The site on this Actinomycetota carboxymuconolactone decarboxylase-like domain-containing protein posed a mixed chemical problem. Greasy helical side chains lay beside acidic residues and loops with exposed backbone, so a binder had to cover hydrocarbon without stranding polar groups. All structures and binding effects described here were computed, not measured at the bench.

Target sequence: MDSERRERGLRVLGEVYAADLGITGDKDPYQEITVDHLFADVWTRPGLSIAERRMLVIGVVAALGRADLAELQFSSALARNELTPEQVDEIVVHLTHYVGWPQGSAINDAAQRAIAGHRGDG

Starting nanobody sequence: QVQLVETGGGLVQPGGSLRLSCTASGFNLSTILSTWYRQAPGKQRELVAVIIEFLNFINYTDSVRGRFTISRDNTKNMVYLQMNSLKPEDTAVYYCNVGKRKSWGQGTQVTVSS

Backbone model:
């Protein structure tokens, strides 16, 4: 096990979701790849920032109709000052025209919950 | 205003078990990313357990690994911490956090003593 890679992956995963993940223990192979490769090596590539990579993920989860995942992404972006509430609204407006109105409506509900939670955390 | 509500604490003998629950009041919050922390008297709040459902990622602080289990109930939008084989060192106020809320609930007191 490469402890530097594991530590980097946990740090970046925690940054992406603005969460404290602690010191990791044993992981199954899927979790190892997630931490040690996806977050340690892919999310850290210099060609796109975390914010830019998150925008890609938001598009994907909107297309998949996963409003619960979209809410997490919006909440994380707001907590990290990657997006303003106004920018979150613009993302929903834009994506609705690509994923359709039923999915756009669900994504908008998720966005409004994330915005409300961000403003209530003051 | 969203408030987190922790329940399930109490006084228990060493070796006993408790199940903590976490809900949010005000809004239905996604529990896909959920954490439990604890704060013992005179100590800083420390991570106990974390779950990120869509990544199948679960982690525990070393002192509770194998004894505590974090879980979610998707249908009830609830987060749980099953605590088994409790030790006096587990005595603390336990707090949950869901999503990326910076506000904390009042917590639930867990006391493990003979």

Numbering ran sequentially along each chain, not by an antibody scheme. Replacements were always in the binder, and the residues they touched belonged to the target.

The first design changed I to T at position 32, V to W at 50, F to L at 54 and F to M at 57. I32 had touched target D68 and L69, and V50 touched L21. F54 lay against Y17, L69 and L72, and F57 against L10, L13, L21 and V35. Taken together, the replacements appeared to strongly disfavor predicted binding. No reliable pose emerged, leaving the cause unresolved.

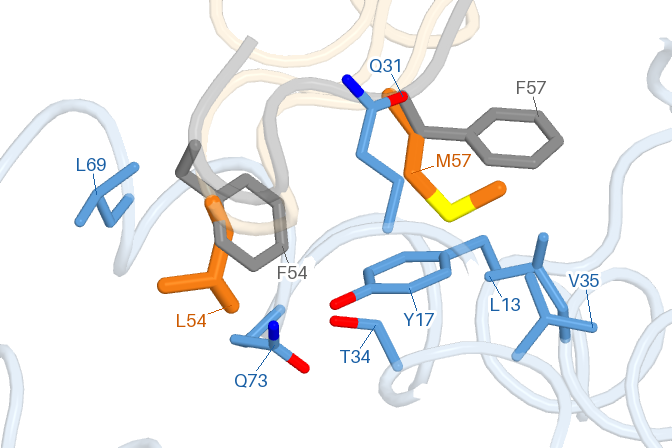
F to M at 57 and F to L at 54 near target L13, Y17, V35 and L69, with old side chains gray, new ones orange and target residues blue. These views use one predicted model apiece and draw its polar contacts as dashes; the text goes by what most predictions agree on, which may be fewer bonds.

Next came I to T at position 52, F to L at 54, F to Y at 57 and K to R at 100. Besides the phenylalanine contacts, these involved I52 on target L13 and K100's hydrogen bond to the A18 backbone. Predicted binding was far worse than that of the parent sequence, still the starting nanobody. The complex could not be modelled confidently; added hydroxyls may have suited the greasy surface poorly.

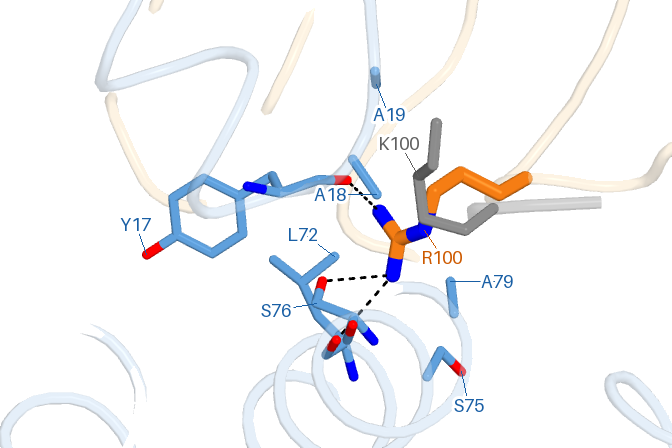
K to R at 100, with target Y17, A18 and A19.

Another design combined I to L at position 52, F to I at 57, I to T at 58 and G to N at 99. I52 and F57 had shared target L13, the I58 backbone bonded to K27, and G99 had no steady partner. With these replacements, affinity was expected to rise, and this became the parent sequence. L52 reached Y17 and L21, while I57 touched L13, G22 and I23. T58 hydrogen-bonded to T24 and, backbone to backbone, to G22; N99 grazed E71, L72 and S75. A closer fit to the target loop plausibly helped, though no replacement was isolated.

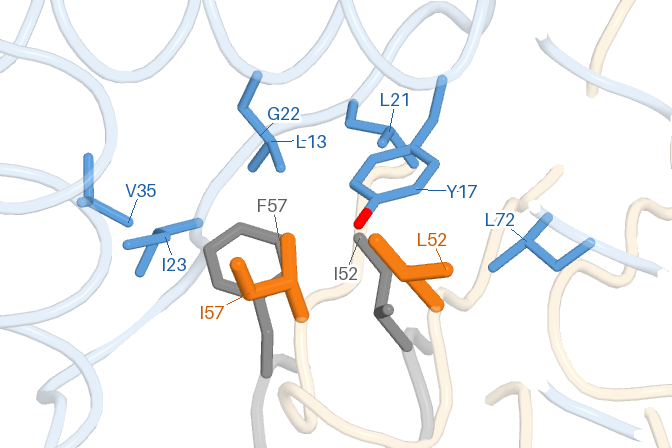
F to I at 57 and I to L at 52, with target L13, Y17, L21, G22 and I23.

K to L at position 102 altered a CDR3 residue that rested on target H118 and hydrogen-bonded to the G117 and H118 backbones. Taken on its own, it appeared to strongly disfavor predicted binding. Leucine kept the packing and the G117 bond, but the H118 bond vanished, as did binder S103's bond to D121. Lysine's flexible, charged side chain probably suited this polar helix end better.

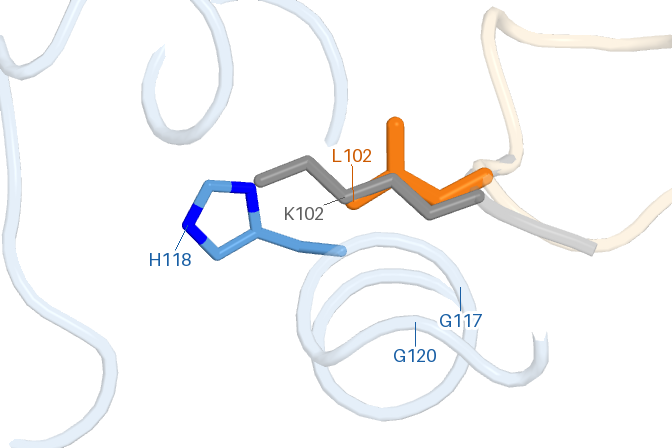
K to L at 102, with target G117, H118 and G120.

The following design carried L to P at position 33, V to I at 50, N to I at 59 and S to V at 103. L33 had touched target A19 and L72, V50 and N59 shared L21, N59 also met G22, and S103 bonded to D121. Modelled binding fell far below that of the parent sequence. Without a trustworthy pose, proline strain and the loss of polar side chains remained only possible explanations.

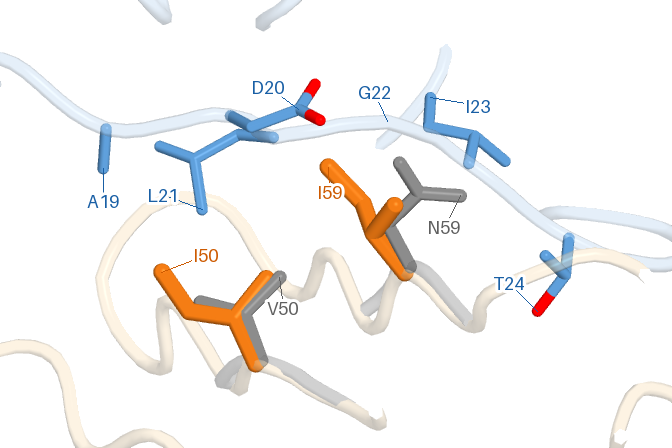
N to I at 59 and V to I at 50, laid onto the parent pose beside target D20, L21 and G22.

N to G at position 28 was paired with L to I at 33, N to P at 99 and K to R at 102. N28 had brushed target R113, L33 sat on A19 and L72, N99 grazed E71, L72 and S75, and K102 held G117 and H118. Affinity was predicted to drop sharply. The binder shifted, with I33 on Y17 and L72, P99 on A19, and R102 lacking a steady partner. Losing the hold on the helix end probably contributed.

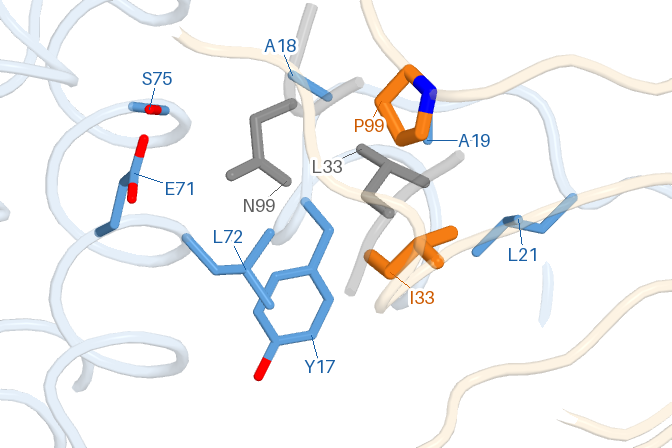
L to I at 33 and N to P at 99, with target Y17, A19 and L72.

Then came N to D at position 28, L to S at 29, V to N at 50 and R to S at 101. N28 and L29 had skimmed target R113, and V50 covered L21. R101 touched G117, bonded to the R113 backbone and formed a salt bridge with D121. As a set, these appeared to weigh heavily against predicted binding. The pose moved, N50 bonded to the D20 backbone, and S101 held nothing steadily. The new bond apparently could not repay the lost packing and charge pairing.

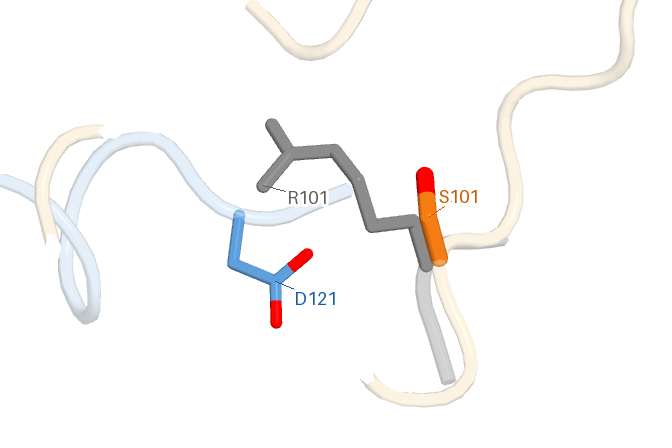
R to S at 101 near target D121, with the old binder laid onto the new pose.

The next replacements were S to N at position 30, N to A at 56 and R to Y at 101. S30 had touched target D68 and E71, N56 bonded to Q31 through its backbone, and R101 paired with D121. Computed binding was worse than that of the parent sequence. N30 and Y101 each bonded to E71, and A56 kept the Q31 bond. The missing salt bridge and R113 backbone bond may have outweighed those gains.

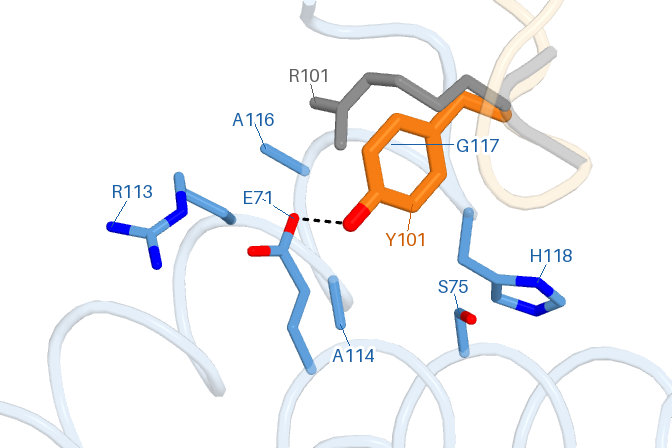
R to Y at 101, with target E71, R113 and G117.

A further design introduced F to Y at position 54, L to Q at 55, T to P at 58 and K to Y at 102. The old residues had touched, respectively, the target's Y17/L69/L72 patch, T34, G22 and T24, and G117 and H118. Affinity was expected to fall steeply. No dependable pose was found, although proline, lacking both a backbone NH and a hydroxyl, was unlikely to reproduce threonine's hydrogen bonding.

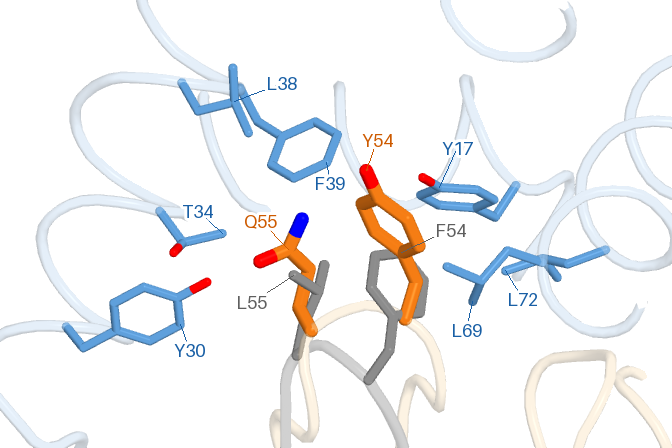
F to Y at 54 and L to Q at 55, with target Y17, T34, L69 and L72.

L to V at position 33 came with L to G at 55, I to V at 57 and S to G at 103. L33 had met target A19 and L72, L55 met T34, I57 met L13, G22 and I23, and S103 bonded to D121. Together they appeared highly unfavorable for predicted binding. The binder could not be placed reliably. Every side chain had shrunk, perhaps removing too much packing.

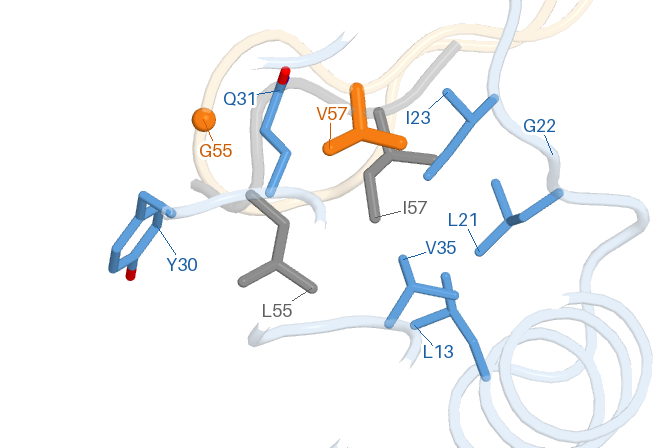
I to V at 57 and L to G at 55, laid onto the parent pose near target L13, I23 and Q31.

K to N at position 100 changed a residue that leaned on target A18 and bonded to its backbone. Predicted binding was better than that of the parent sequence, and the replacement was carried forward. N100 bonded to the backbones of Y17 and A18 and touched A79. Its short, neutral amide probably matched this exposed backbone more neatly than a long, mobile lysine.

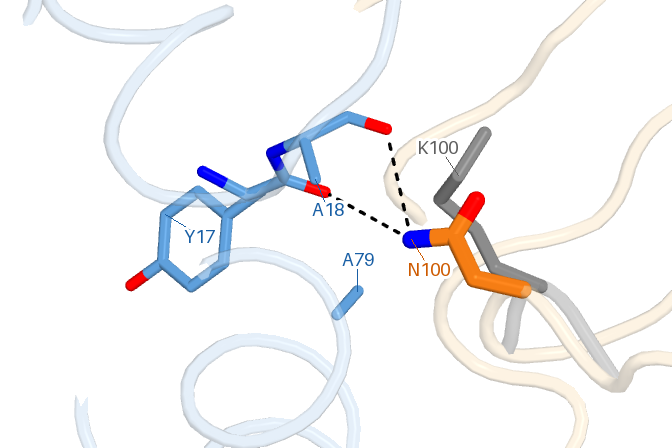
K to N at 100, with target Y17, A18 and A79.

In CDR1, one design made L to I at position 29, T to G at 31 and I to A at 32. L29 had rested on target R113, T31 had no steady contact, and I32 covered D68 and L69. Affinity was predicted to rise, giving a new parent sequence. I29 and A32 made no steady contacts, and G31 only brushed D68, L69 and L72. However, binder V2 gained R113, F27 gained E71, and S30 exchanged its earlier contacts for a bond to the D68 side chain. Less bulk may have let the loop resettle.

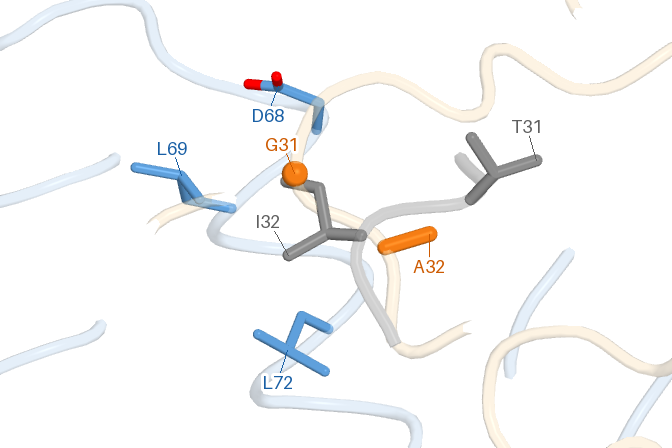
I to A at 32 and T to G at 31, with target D68, L69 and L72.

Next were G to A at position 26, F to I at 27, G to L at 31 and F to Y at 54. The glycines had skimmed target R113 and the D68 region, respectively; F27 lay on E71, and F54 on Y17, L69 and L72. Collectively, these appeared to disfavor predicted binding. Y54 kept its packing and added a bond to Y17, but the replaced CDR1 residues had no steady contacts, suggesting that the loop fitted less well.

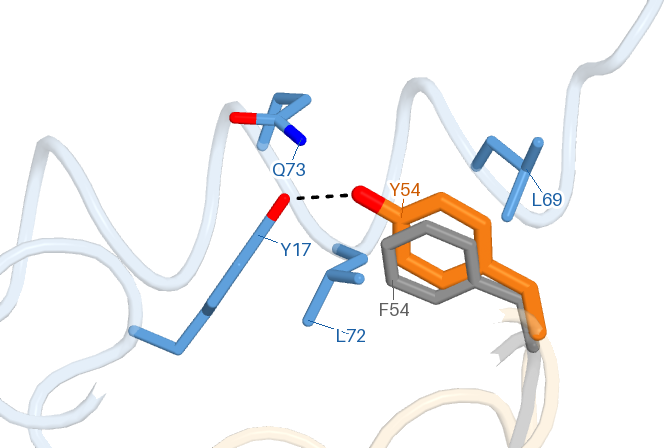
F to Y at 54, with target Y17, L69, L72 and Q73.

F to Y at position 54 returned alongside N to G at 56 and N to S at 99. F54 had occupied the same patch, the N56 backbone bonded to target Q31, and N99 now packed against L72 and S75. Modelled binding was much worse than that of the parent sequence. Y54 and G56 preserved the contacts, whereas S99 merely brushed S75. Lost packing or a looser CDR2 may have mattered, but the contacts hardly explained so large a drop.

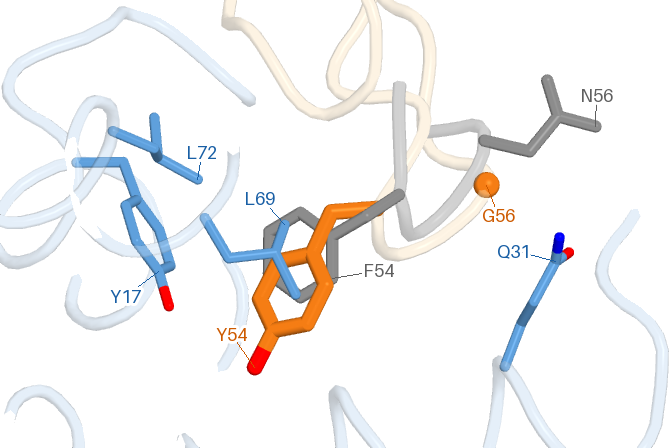
F to Y at 54 and N to G at 56, with target Y17, Q31, L69 and L72.

Another design held G to E at position 26, S to K at 30, N to H at 59 and K to T at 102. G26 had grazed target R113, S30 bonded to D68, N59 bonded to D20 and touched L21 and G22, and K102 held the helix end. Affinity was expected to fall. T102 added backbone bonds, and H59 traded the D20 bonds for one to G22. K30 sat near R66, where like charges probably repelled.

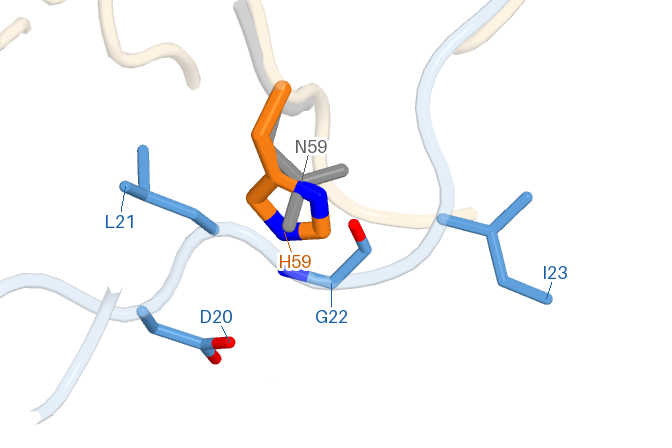
N to H at 59, with target D20, L21, G22 and I23.

E to V at position 53 accompanied I to F at 57 and N to G at 100. E53 had no steady partner, I57 touched target L13, and N100 engaged A18 and A79. In combination, they appeared to strongly disfavor predicted binding. F57 reached L10, L13, L21, K27 and V35, but the pose shifted, binder L52 and F54 lost L72, and G100 only grazed D121. The larger ring and missing amide may both have unseated the binder.

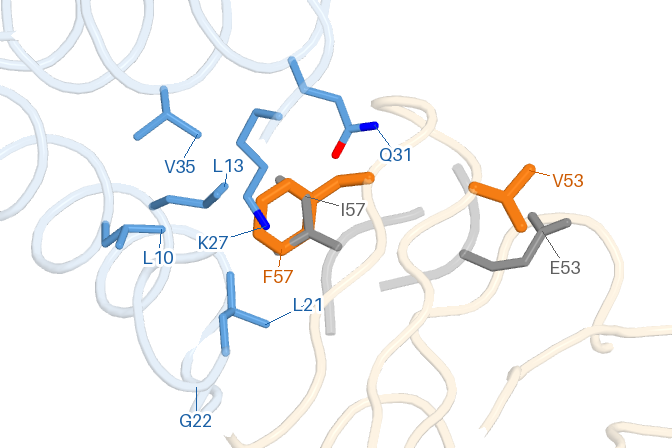
I to F at 57 and E to V at 53, with target L10, L13, L21 and V35.

The next design used L to I at position 52, N to V at 56 and K to H at 102. L52 had spanned target Y17, L21 and L72, N56 bonded to Q31, and K102 to G117 and H118. Computed binding trailed that of the parent sequence. V56 and H102 retained those bonds, and V56 added Y30, but I52 reached only Y17. Branching nearer the backbone plausibly shortened its reach.

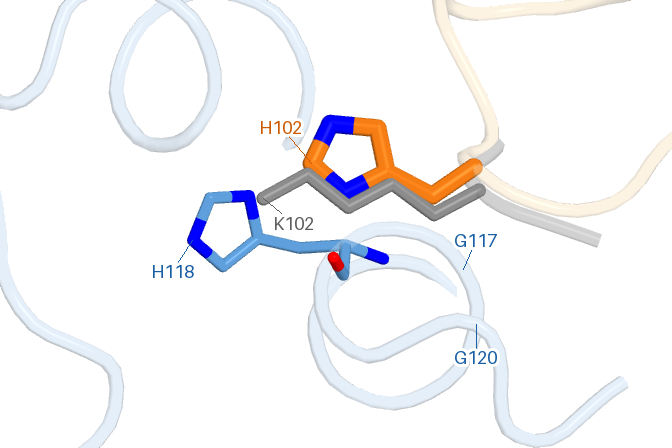
K to H at 102, with target G117, H118 and G120.

G to K at position 31 joined L to V at 52 and N to W at 100. G31 had brushed target D68, L69 and L72, L52 spanned Y17, L21 and L72, and N100 held A18 and A79. Affinity was predicted to decline greatly. In a shifted pose, K31 met D68 and E71, V52 scarcely reached L21, and W100 lay on S75 and G117. The added bulk apparently could not substitute for leucine's packing and asparagine's hydrogen bonding.

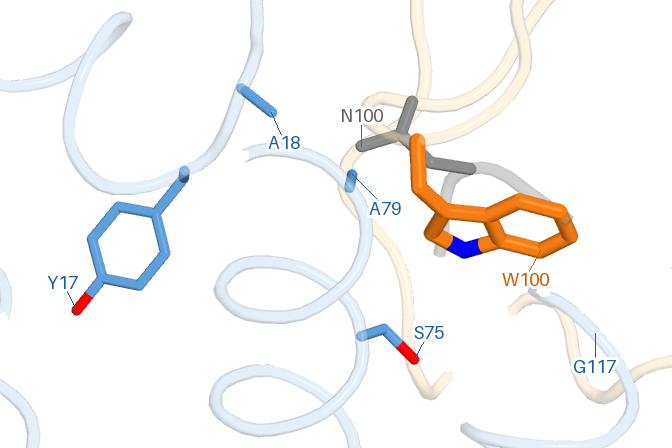
N to W at 100, with target Y17, A18, S75, A79 and G117.

F to W at position 54 was tried with N to Y at 99 and S to N at 103. F54 had covered target Y17, L69 and L72, N99 touched L72 and S75, and S103 skimmed G120 and G122. Taken together, these appeared to disfavor predicted binding. W54 kept its partners, Y99 added E71 and a D68 backbone bond, and N103 packed against both glycines. Binder F27 moved from E71 to R113, but the contacts did not clearly explain the decline.

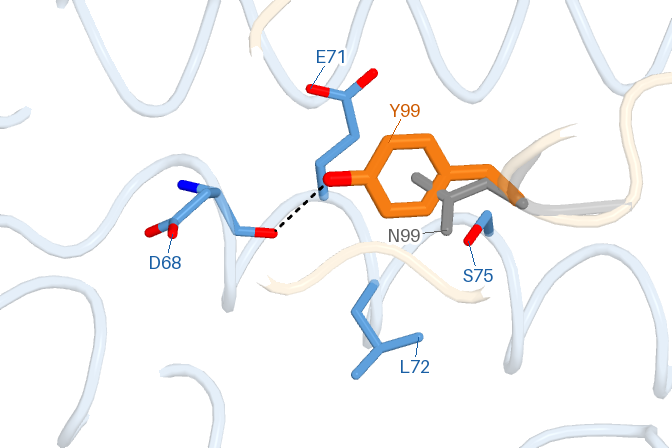
N to Y at 99, with target D68, E71, L72 and S75.

The best design overall carried I29, G31, A32, L52, I57, T58, N99 and N100. Its predicted binding was far better than that of the starting nanobody, and its interface was modelled with confidence.

Final sequence: QVQLVETGGGLVQPGGSLRLSCTASGFNISGALSTWYRQAPGKQRELVAVILEFLNITNYTDSVRGRFTISRDNTKNMVYLQMNSLKPEDTAVYYCNVNNRKSWGQGTQVTVSS

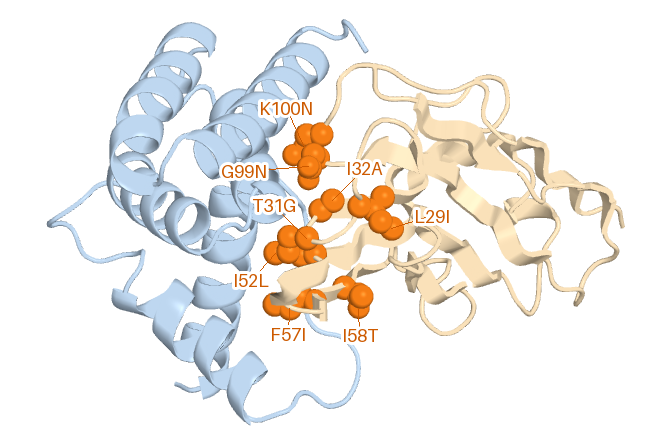
The whole final complex, with the target pale blue, the binder pale orange and side chains differing from the start as orange spheres.

The predictions favored a hydrophobic core of binder L52 and F54 on target Y17, L21, L69 and L72, flanked by L33 on A19, V50 on L21, L55 on T34 and I57 on L13. Around it, they favored compact polar residues: S30 at D68, N59 at D20, N99 against L72 and S75, and N100 at the A18 backbone. Long, basic R101 and K102 suited the helix end around R113 to H118, and small residues at 31 and 32 accompanied a gain. Only the preferences for N over K at 100 and K over L at 102 were isolated. Grouped replacements argued more tentatively against prolines at the interface, β-branching at 52, other side chains at 54, bulk at 100 and positive charge near target R66.